# Exploring a nanobody interface with methylmalonyl-CoA epimerase

Target, methylmalonyl-CoA epimerase from Bacillota: MKIDHIGYAVKQIDRALSSFKKLGFQFYHMIEDHDRNIKIIFGEKNNYRIELVCPLDKTKKSPVDAYLSKIGPTPYHICYQSANLEVDIENLKKQGFRVIIDPERAVAFNGKRVVFMMNIGFGLMEIVET

Starting nanobody: EVQLLESGGGEVQPGGSLRLSCAASGFTLSNTRMSWYRQAPGKQREWVSIISRSGETAYAESVKGRFTISRDNAKNTLYLQMSSLRAEDTAVYYCARFVRERVTPLRLKLYEYWGQGTLVTVKP

Co-folded model of the target and the binder:
Amino acid sequence: MKIDHIGYAVKQIDRALSSFKKLGFQFYHMIEDHDRNIKIIFGEKNNYRIELVCPLDKTKKSPVDAYLSKIGPTPYHICYQSANLEVDIENLKKQGFRVIIDPERAVAFNGKRVVFMMNIGFGLMEIVET
Amino acid sequence: EVQLLESGGGEVQPGGSLRLSCAASGFTLSNTRMSWYRQAPGKQREWVSIISRSGETAYAESVKGRFTISRDNAKNTLYLQMSSLRAEDTAVYYCARFVRERVTPLRLKLYEYWGQGTLVTVKP
């Protein structure tokens, strides 16, 4: 599986953008994901993709709350590309990964399915279907 | 209790247009993510389009630029506006609702609810 991007939790995308742009990243448009209660923006430098993620509505739970409160801004997952999502999920289960969030289509990925898995030695993994 | 009822299917000439409707009951459509799927004879069901709670949309490559998903929250109804129809668009079209539920402290499961479908036939 090829790496698609690194997910990076930030408190506020606007503030994070200035820091990442100074390091040479270029960013696309902002995407709001109300289903997950997050705002995201993809950025790129030298063919490396990064996904900045912050809470959309701070009065509701988001998937990045624990990372932000315990660590602050931080990378928190690597996303891999899968040509056959069912096969790759089963192979990863044999390696001790567990599905945390079922495969689900995401508007942020143009309707491609994404799944989150976890392994005690690896941590959080995201997989996006190609 | 949750019900999805598709309508608006029918026979159309190539290049023609149709608007499909999906009347929702048992839930508020504006609070959930909705999709259209289709199934041609002898083929697996395939994804067509999705609309998020915030109104963001995405489309399968085969329909991009020709189909538009939308909803009318006052009527609790999902729509699929189809234009520039082709023979390969012939299928039964389904609307679908997705619900994410936490089933254990560490596990979110996705539940899917489907309508009965409406047939679209594009003449060869």

The site centres on target residues Val99 to Arg105, where hydrophobic side chains precede acidic Asp102 and Glu104, and on a target loop carrying His34, Asp35 and Arg36. Numbering is sequential along each chain, with no antibody scheme applied. All structures and binding outcomes here are predicted by modelling, not measured.

## Round 1

What happens when CDR3 takes the swap leucine 106 to phenylalanine?

Prediction: Binding is unchanged, and leucine stays. Either side chain only grazes target Ile100, so the ring appears to add little.

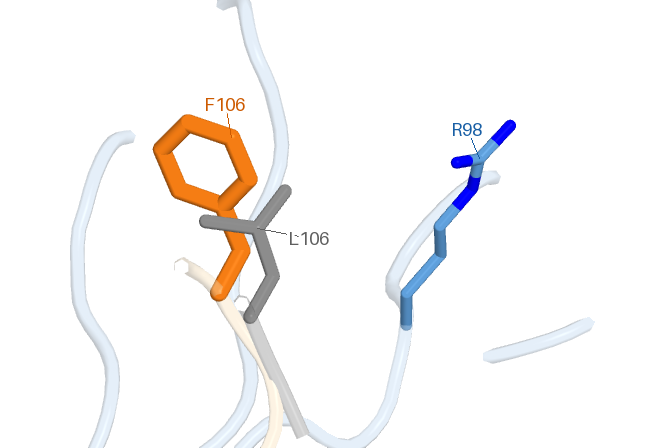
Leucine 106 to phenylalanine near target Arg98, with the old side chain gray, the new one orange and target residues blue. Dashes in these pictures mark polar contacts in a single prediction; a bond that most other predictions lack is treated as absent in the text.

## Round 2

What about leucine 108 to arginine, also in CDR3?

Prediction: The two designs come out level, so leucine remains. Both residues form backbone-to-backbone hydrogen bonds with target Ile100 and Asp102 and rest against Ile101. Arginine's long carbon stem may stand in for leucine.

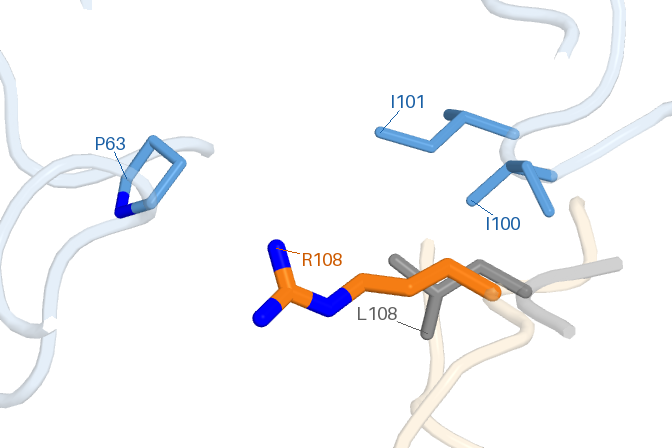
Leucine 108 to arginine, with target Pro63, Ile100 and Ile101.

## Round 3

How do arginine 33 to leucine, arginine 53 to serine, arginine 100 to tyrosine and leucine 110 to isoleucine fare together?

Prediction: Modelled binding is greatly reduced, and the set is dropped. Beforehand, binder Arg33 (CDR1) and Arg100 (CDR3) form salt bridges with target Glu104, Arg53 (CDR2) meets target Asp35, and Leu110 (CDR3) lies against target Asp102 and Glu104. The variant cannot be placed reliably. Removing three positive charges near an acidic patch is a plausible cause, though no swap is isolated.

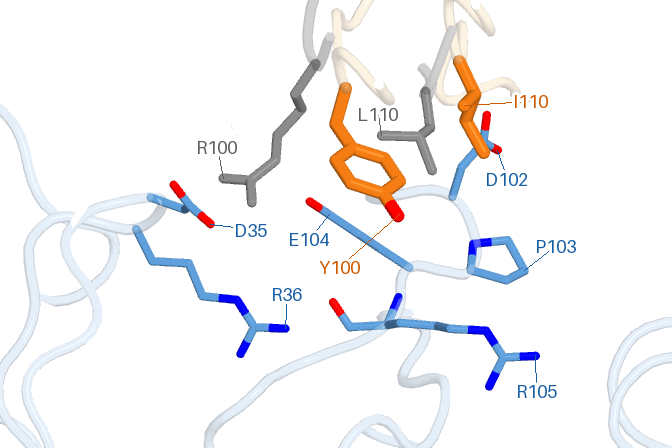
Arginine 100 to tyrosine and leucine 110 to isoleucine, overlaid on the earlier pose near target Asp35, Asp102 and Glu104.

## Round 4

Does tyrosine 59 to phenylalanine, in CDR2, make a difference?

Prediction: Binding is unchanged, and tyrosine is retained. Its faint touch on target Asn110 disappears with phenylalanine, suggesting that this contact matters little.

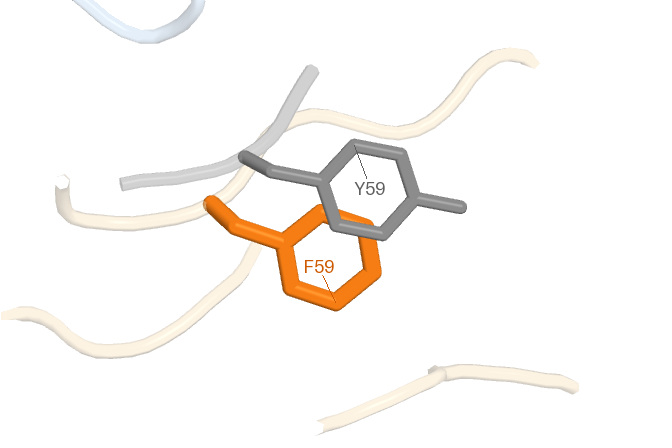
Tyrosine 59 to phenylalanine, with no target residue near enough to draw.

## Round 5

What does leucine 110 to valine do in CDR3?

Prediction: This swap is predicted to improve binding and joins the best design so far. Valine keeps the backbone hydrogen bond to target Asp102 and still nestles against Asp102 and Glu104. These unchanged contacts leave the gain unexplained, although a shorter, beta-branched side chain may steady an extended backbone.

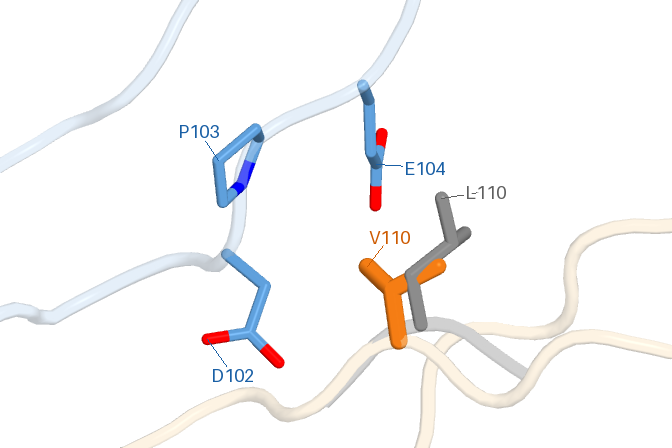
Leucine 110 to valine beside target Asp102, Pro103 and Glu104.

## Round 6

How does the Val110 design respond to arginine 100 to threonine?

Prediction: It comes out far behind, so arginine stays. Binder Arg100 lies against target Glu104 and pairs with its charge, despite the positive target Arg36 nearby. Short, neutral threonine cannot form that salt bridge, which may be why no dependable binding pose emerges.

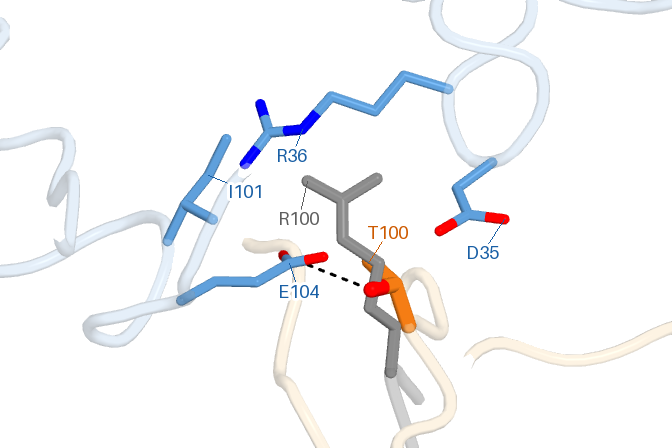
Arginine 100 to threonine, with target Asp35, Arg36 and Glu104.

## Round 7

What follows from isoleucine 50 to proline, serine 52 to asparagine and arginine 53 to histidine in CDR2, plus arginine 107 to glutamate in CDR3?

Prediction: The set is predicted to impair binding severely and is discarded. Originally, binder Ile50 contacts target Arg105, Ser52 skims target Asp35 and Val107, Arg53 hydrogen-bonds to target His34 and Asp35, and Arg107 bridges to target Asp102. The new pose is uncertain. Glutamate could repel that aspartate and proline could distort CDR2, but the effects cannot be separated.

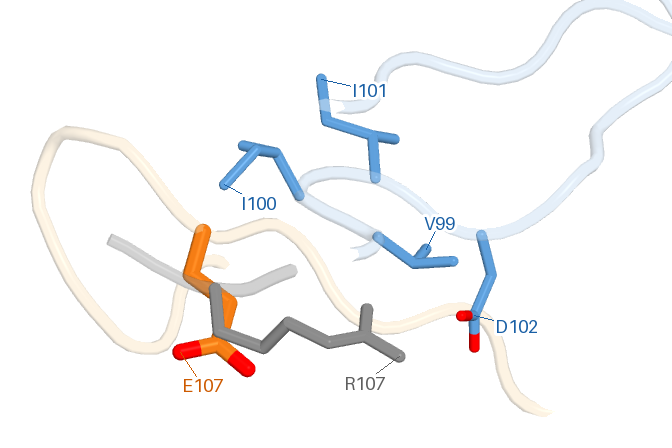
Arginine 107 to glutamate, overlaid on the earlier pose beside target Val99 through Asp102.

## Round 8

And arginine 53 to tyrosine?

Prediction: Computed binding holds steady, and the swap is not adopted. Tyrosine still touches target His34 and keeps the backbone hydrogen bond to Asp35. Losing arginine's bond to the target His34 backbone may be offset by easing repulsion from target Lys60.

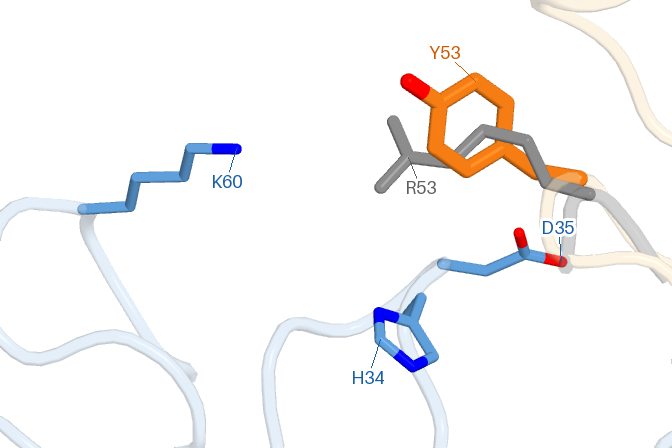
Arginine 53 to tyrosine near target His34, Asp35 and Lys60.

## Round 9

What is the effect of arginine 100 to proline?

Prediction: Binding is reduced in the model, and arginine is kept. Proline makes no lasting contact with the target. As with threonine, the lost salt bridge to target Glu104 is a likely cost.

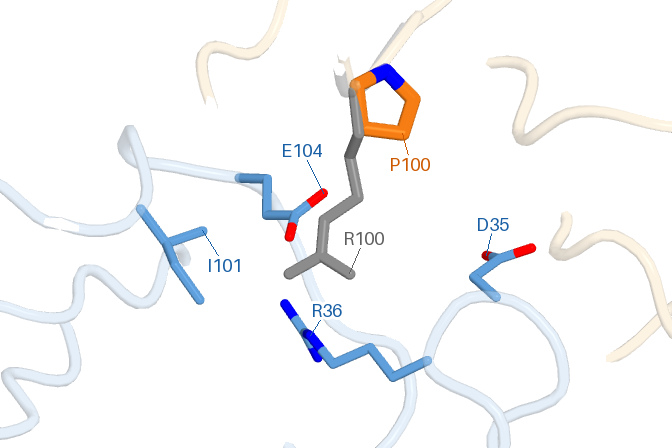
Arginine 100 to proline, with target Asp35, Arg36 and Glu104.

## Round 10

How does arginine 33 to lysine compare?

Prediction: Binding is unchanged, so the best design so far stands. Arginine forms salt bridges with target Asp35 and Glu104. Lysine keeps the latter and hydrogen-bonds to the target Arg105 backbone, apparently an even trade.

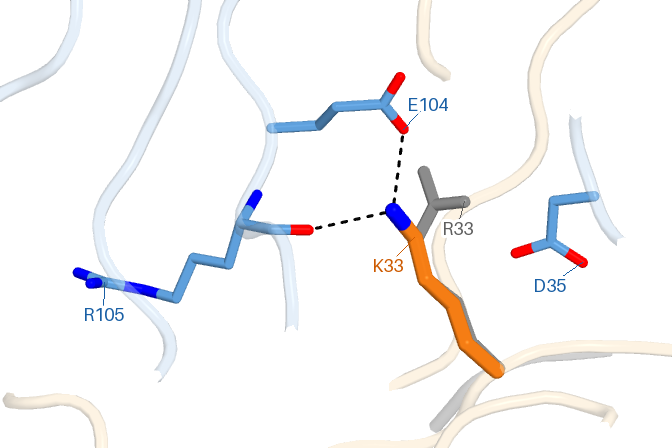
Arginine 33 to lysine beside target Asp35, Glu104 and Arg105.

## Round 11

What comes of combining serine 54 to valine, threonine 57 to glutamate, arginine 100 to proline and arginine 107 to asparagine?

Prediction: The variant falls far behind and is set aside. Before the swaps, CDR2's Ser54 rests on target His34 and its Thr57 brushes target Val107. Afterward, no trustworthy pose is found. Losing both arginines' salt bridges, to target Glu104 and Asp102, probably contributes.

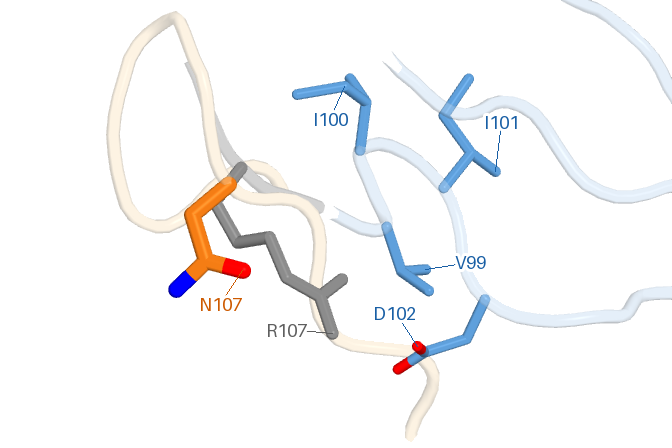
Arginine 107 to asparagine, with target Val99 through Asp102.

## Round 12

What if CDR3 takes arginine 100 to lysine, leucine 106 to valine, leucine 108 to phenylalanine and valine 110 to tryptophan?

Prediction: Expected binding is sharply reduced, and none is kept. The original residues line target Ile100 through Glu104, whereas the variant has no convincing placement. Bulky rings at binder positions 108 and 110 might disrupt the backbone hydrogen bonds, though any of the swaps could contribute.

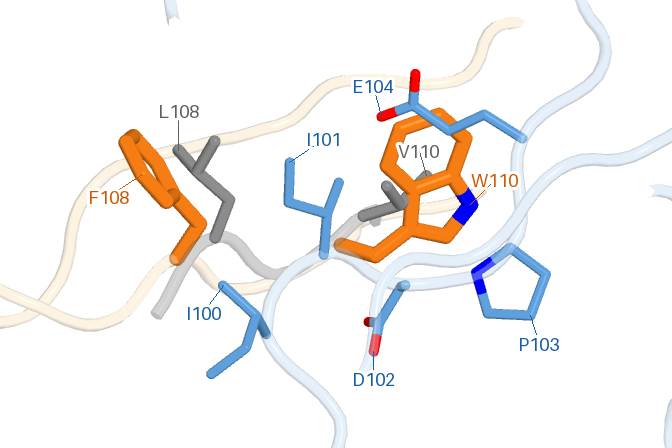
Valine 110 to tryptophan and leucine 108 to phenylalanine, overlaid on the earlier pose along target Ile100 through Glu104.

## Round 13

How does leucine 108 to isoleucine fare?

Prediction: It comes out ahead and is carried forward with Val110. The backbone bonds to target Ile100 and Asp102 persist, as does packing against Ile101, so the contacts do not reveal why. Beta branching may favor this strand-like pairing in a way that leucine and arginine do not.

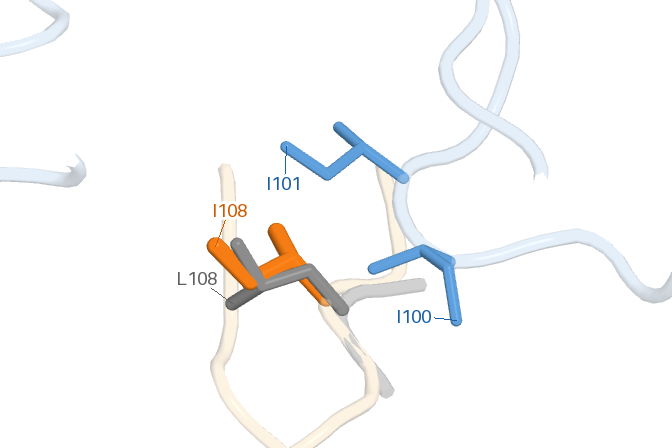
Leucine 108 to isoleucine beside target Ile100 and Ile101.

## Round 14

What does arginine 107 to asparagine do alone?

Prediction: It is predicted to impair binding greatly, so arginine remains. Arginine lies across target Val99 and Ile100, hydrogen-bonds to the Val99 backbone and forms a salt bridge with Asp102. The shorter asparagine scarcely reaches the hydrophobic pair. Binder Lys109 picks up a bridge to target Asp102, suggesting that charge pairing alone cannot replace arginine's contribution.

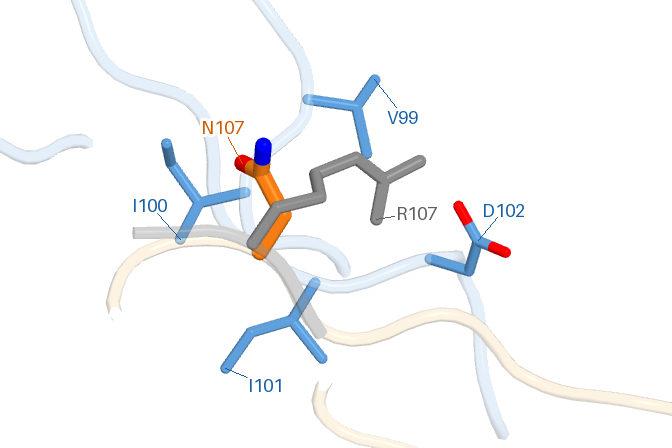
Arginine 107 to asparagine near target Val99, Ile100, Ile101 and Asp102.

## Round 15

What results from asparagine 31 to aspartate and arginine 33 to serine in CDR1, serine 54 to glycine in CDR2, and phenylalanine 98 to lysine in CDR3?

Prediction: Modelled binding is improved, and all four are adopted. Binder Phe98 has no stable target contact, but Lys98 forms salt bridges with target Asp35 and Glu104, despite nearby Arg36. It seems to inherit this role from binder Arg33, whose replacement only grazes target Asp35.

Binder position 31 makes no lasting contact either way, and Gly54 largely gives up serine's contact with target His34. Elsewhere in the binder, Ile50 leaves target Arg105, Arg53 loses its hydrogen bond to target His34, and Glu56 settles against target Val107, near the like-charged target Glu32. No single swap can be credited.

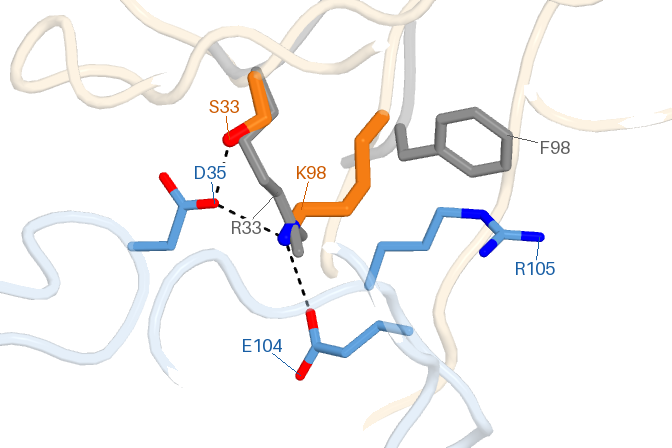
Arginine 33 to serine and phenylalanine 98 to lysine, with target Asp35, Glu104 and Arg105.

## What does this target want from a binder?

The best design overall combines rounds 5, 13 and 15. It comes out far ahead of the start in the prediction, with a confidently modelled interface.

Its sequence: EVQLLESGGGEVQPGGSLRLSCAASGFTLSDTSMSWYRQAPGKQREWVSIISRGGETAYAESVKGRFTISRDNAKNTLYLQMSSLRAEDTAVYYCARKVRERVTPLRIKVYEYWGQGTLVTVKP

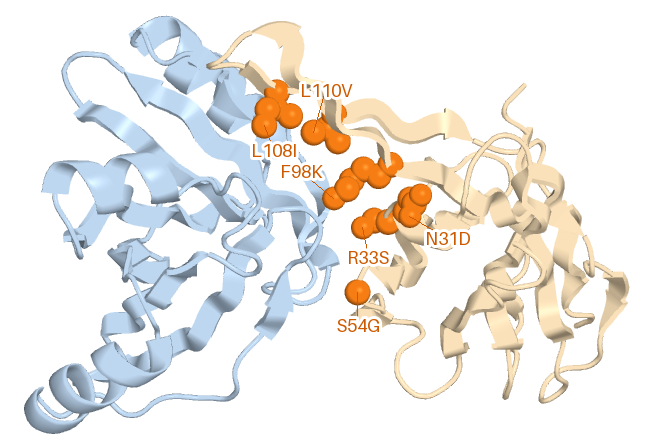
The final complex, with the target pale blue, the binder pale orange and side chains that differ from the start as orange spheres.

The predictions favor a CDR3 backbone hydrogen-bonded to target Ile100 and Asp102, with beta-branched, hydrophobic side chains at binder positions 108 (isoleucine) and 110 (valine). They also favor long, positive side chains facing the target's acids: binder Arg107 for target Asp102, Arg100 for target Glu104, and a further charge near target Asp35 and Glu104, supplied from binder position 33 or 98. Framework Tyr37 and Trp47 meet target Arg105 in both the starting and final designs, though neither is tested.

Binder positions 53, 59 and 106 tolerate the aromatic swaps tried, without predicted gain. The predictions argue against removing Arg100 or Arg107 and, more tentatively because the evidence comes from combined swaps, against large rings at binder positions 108 and 110.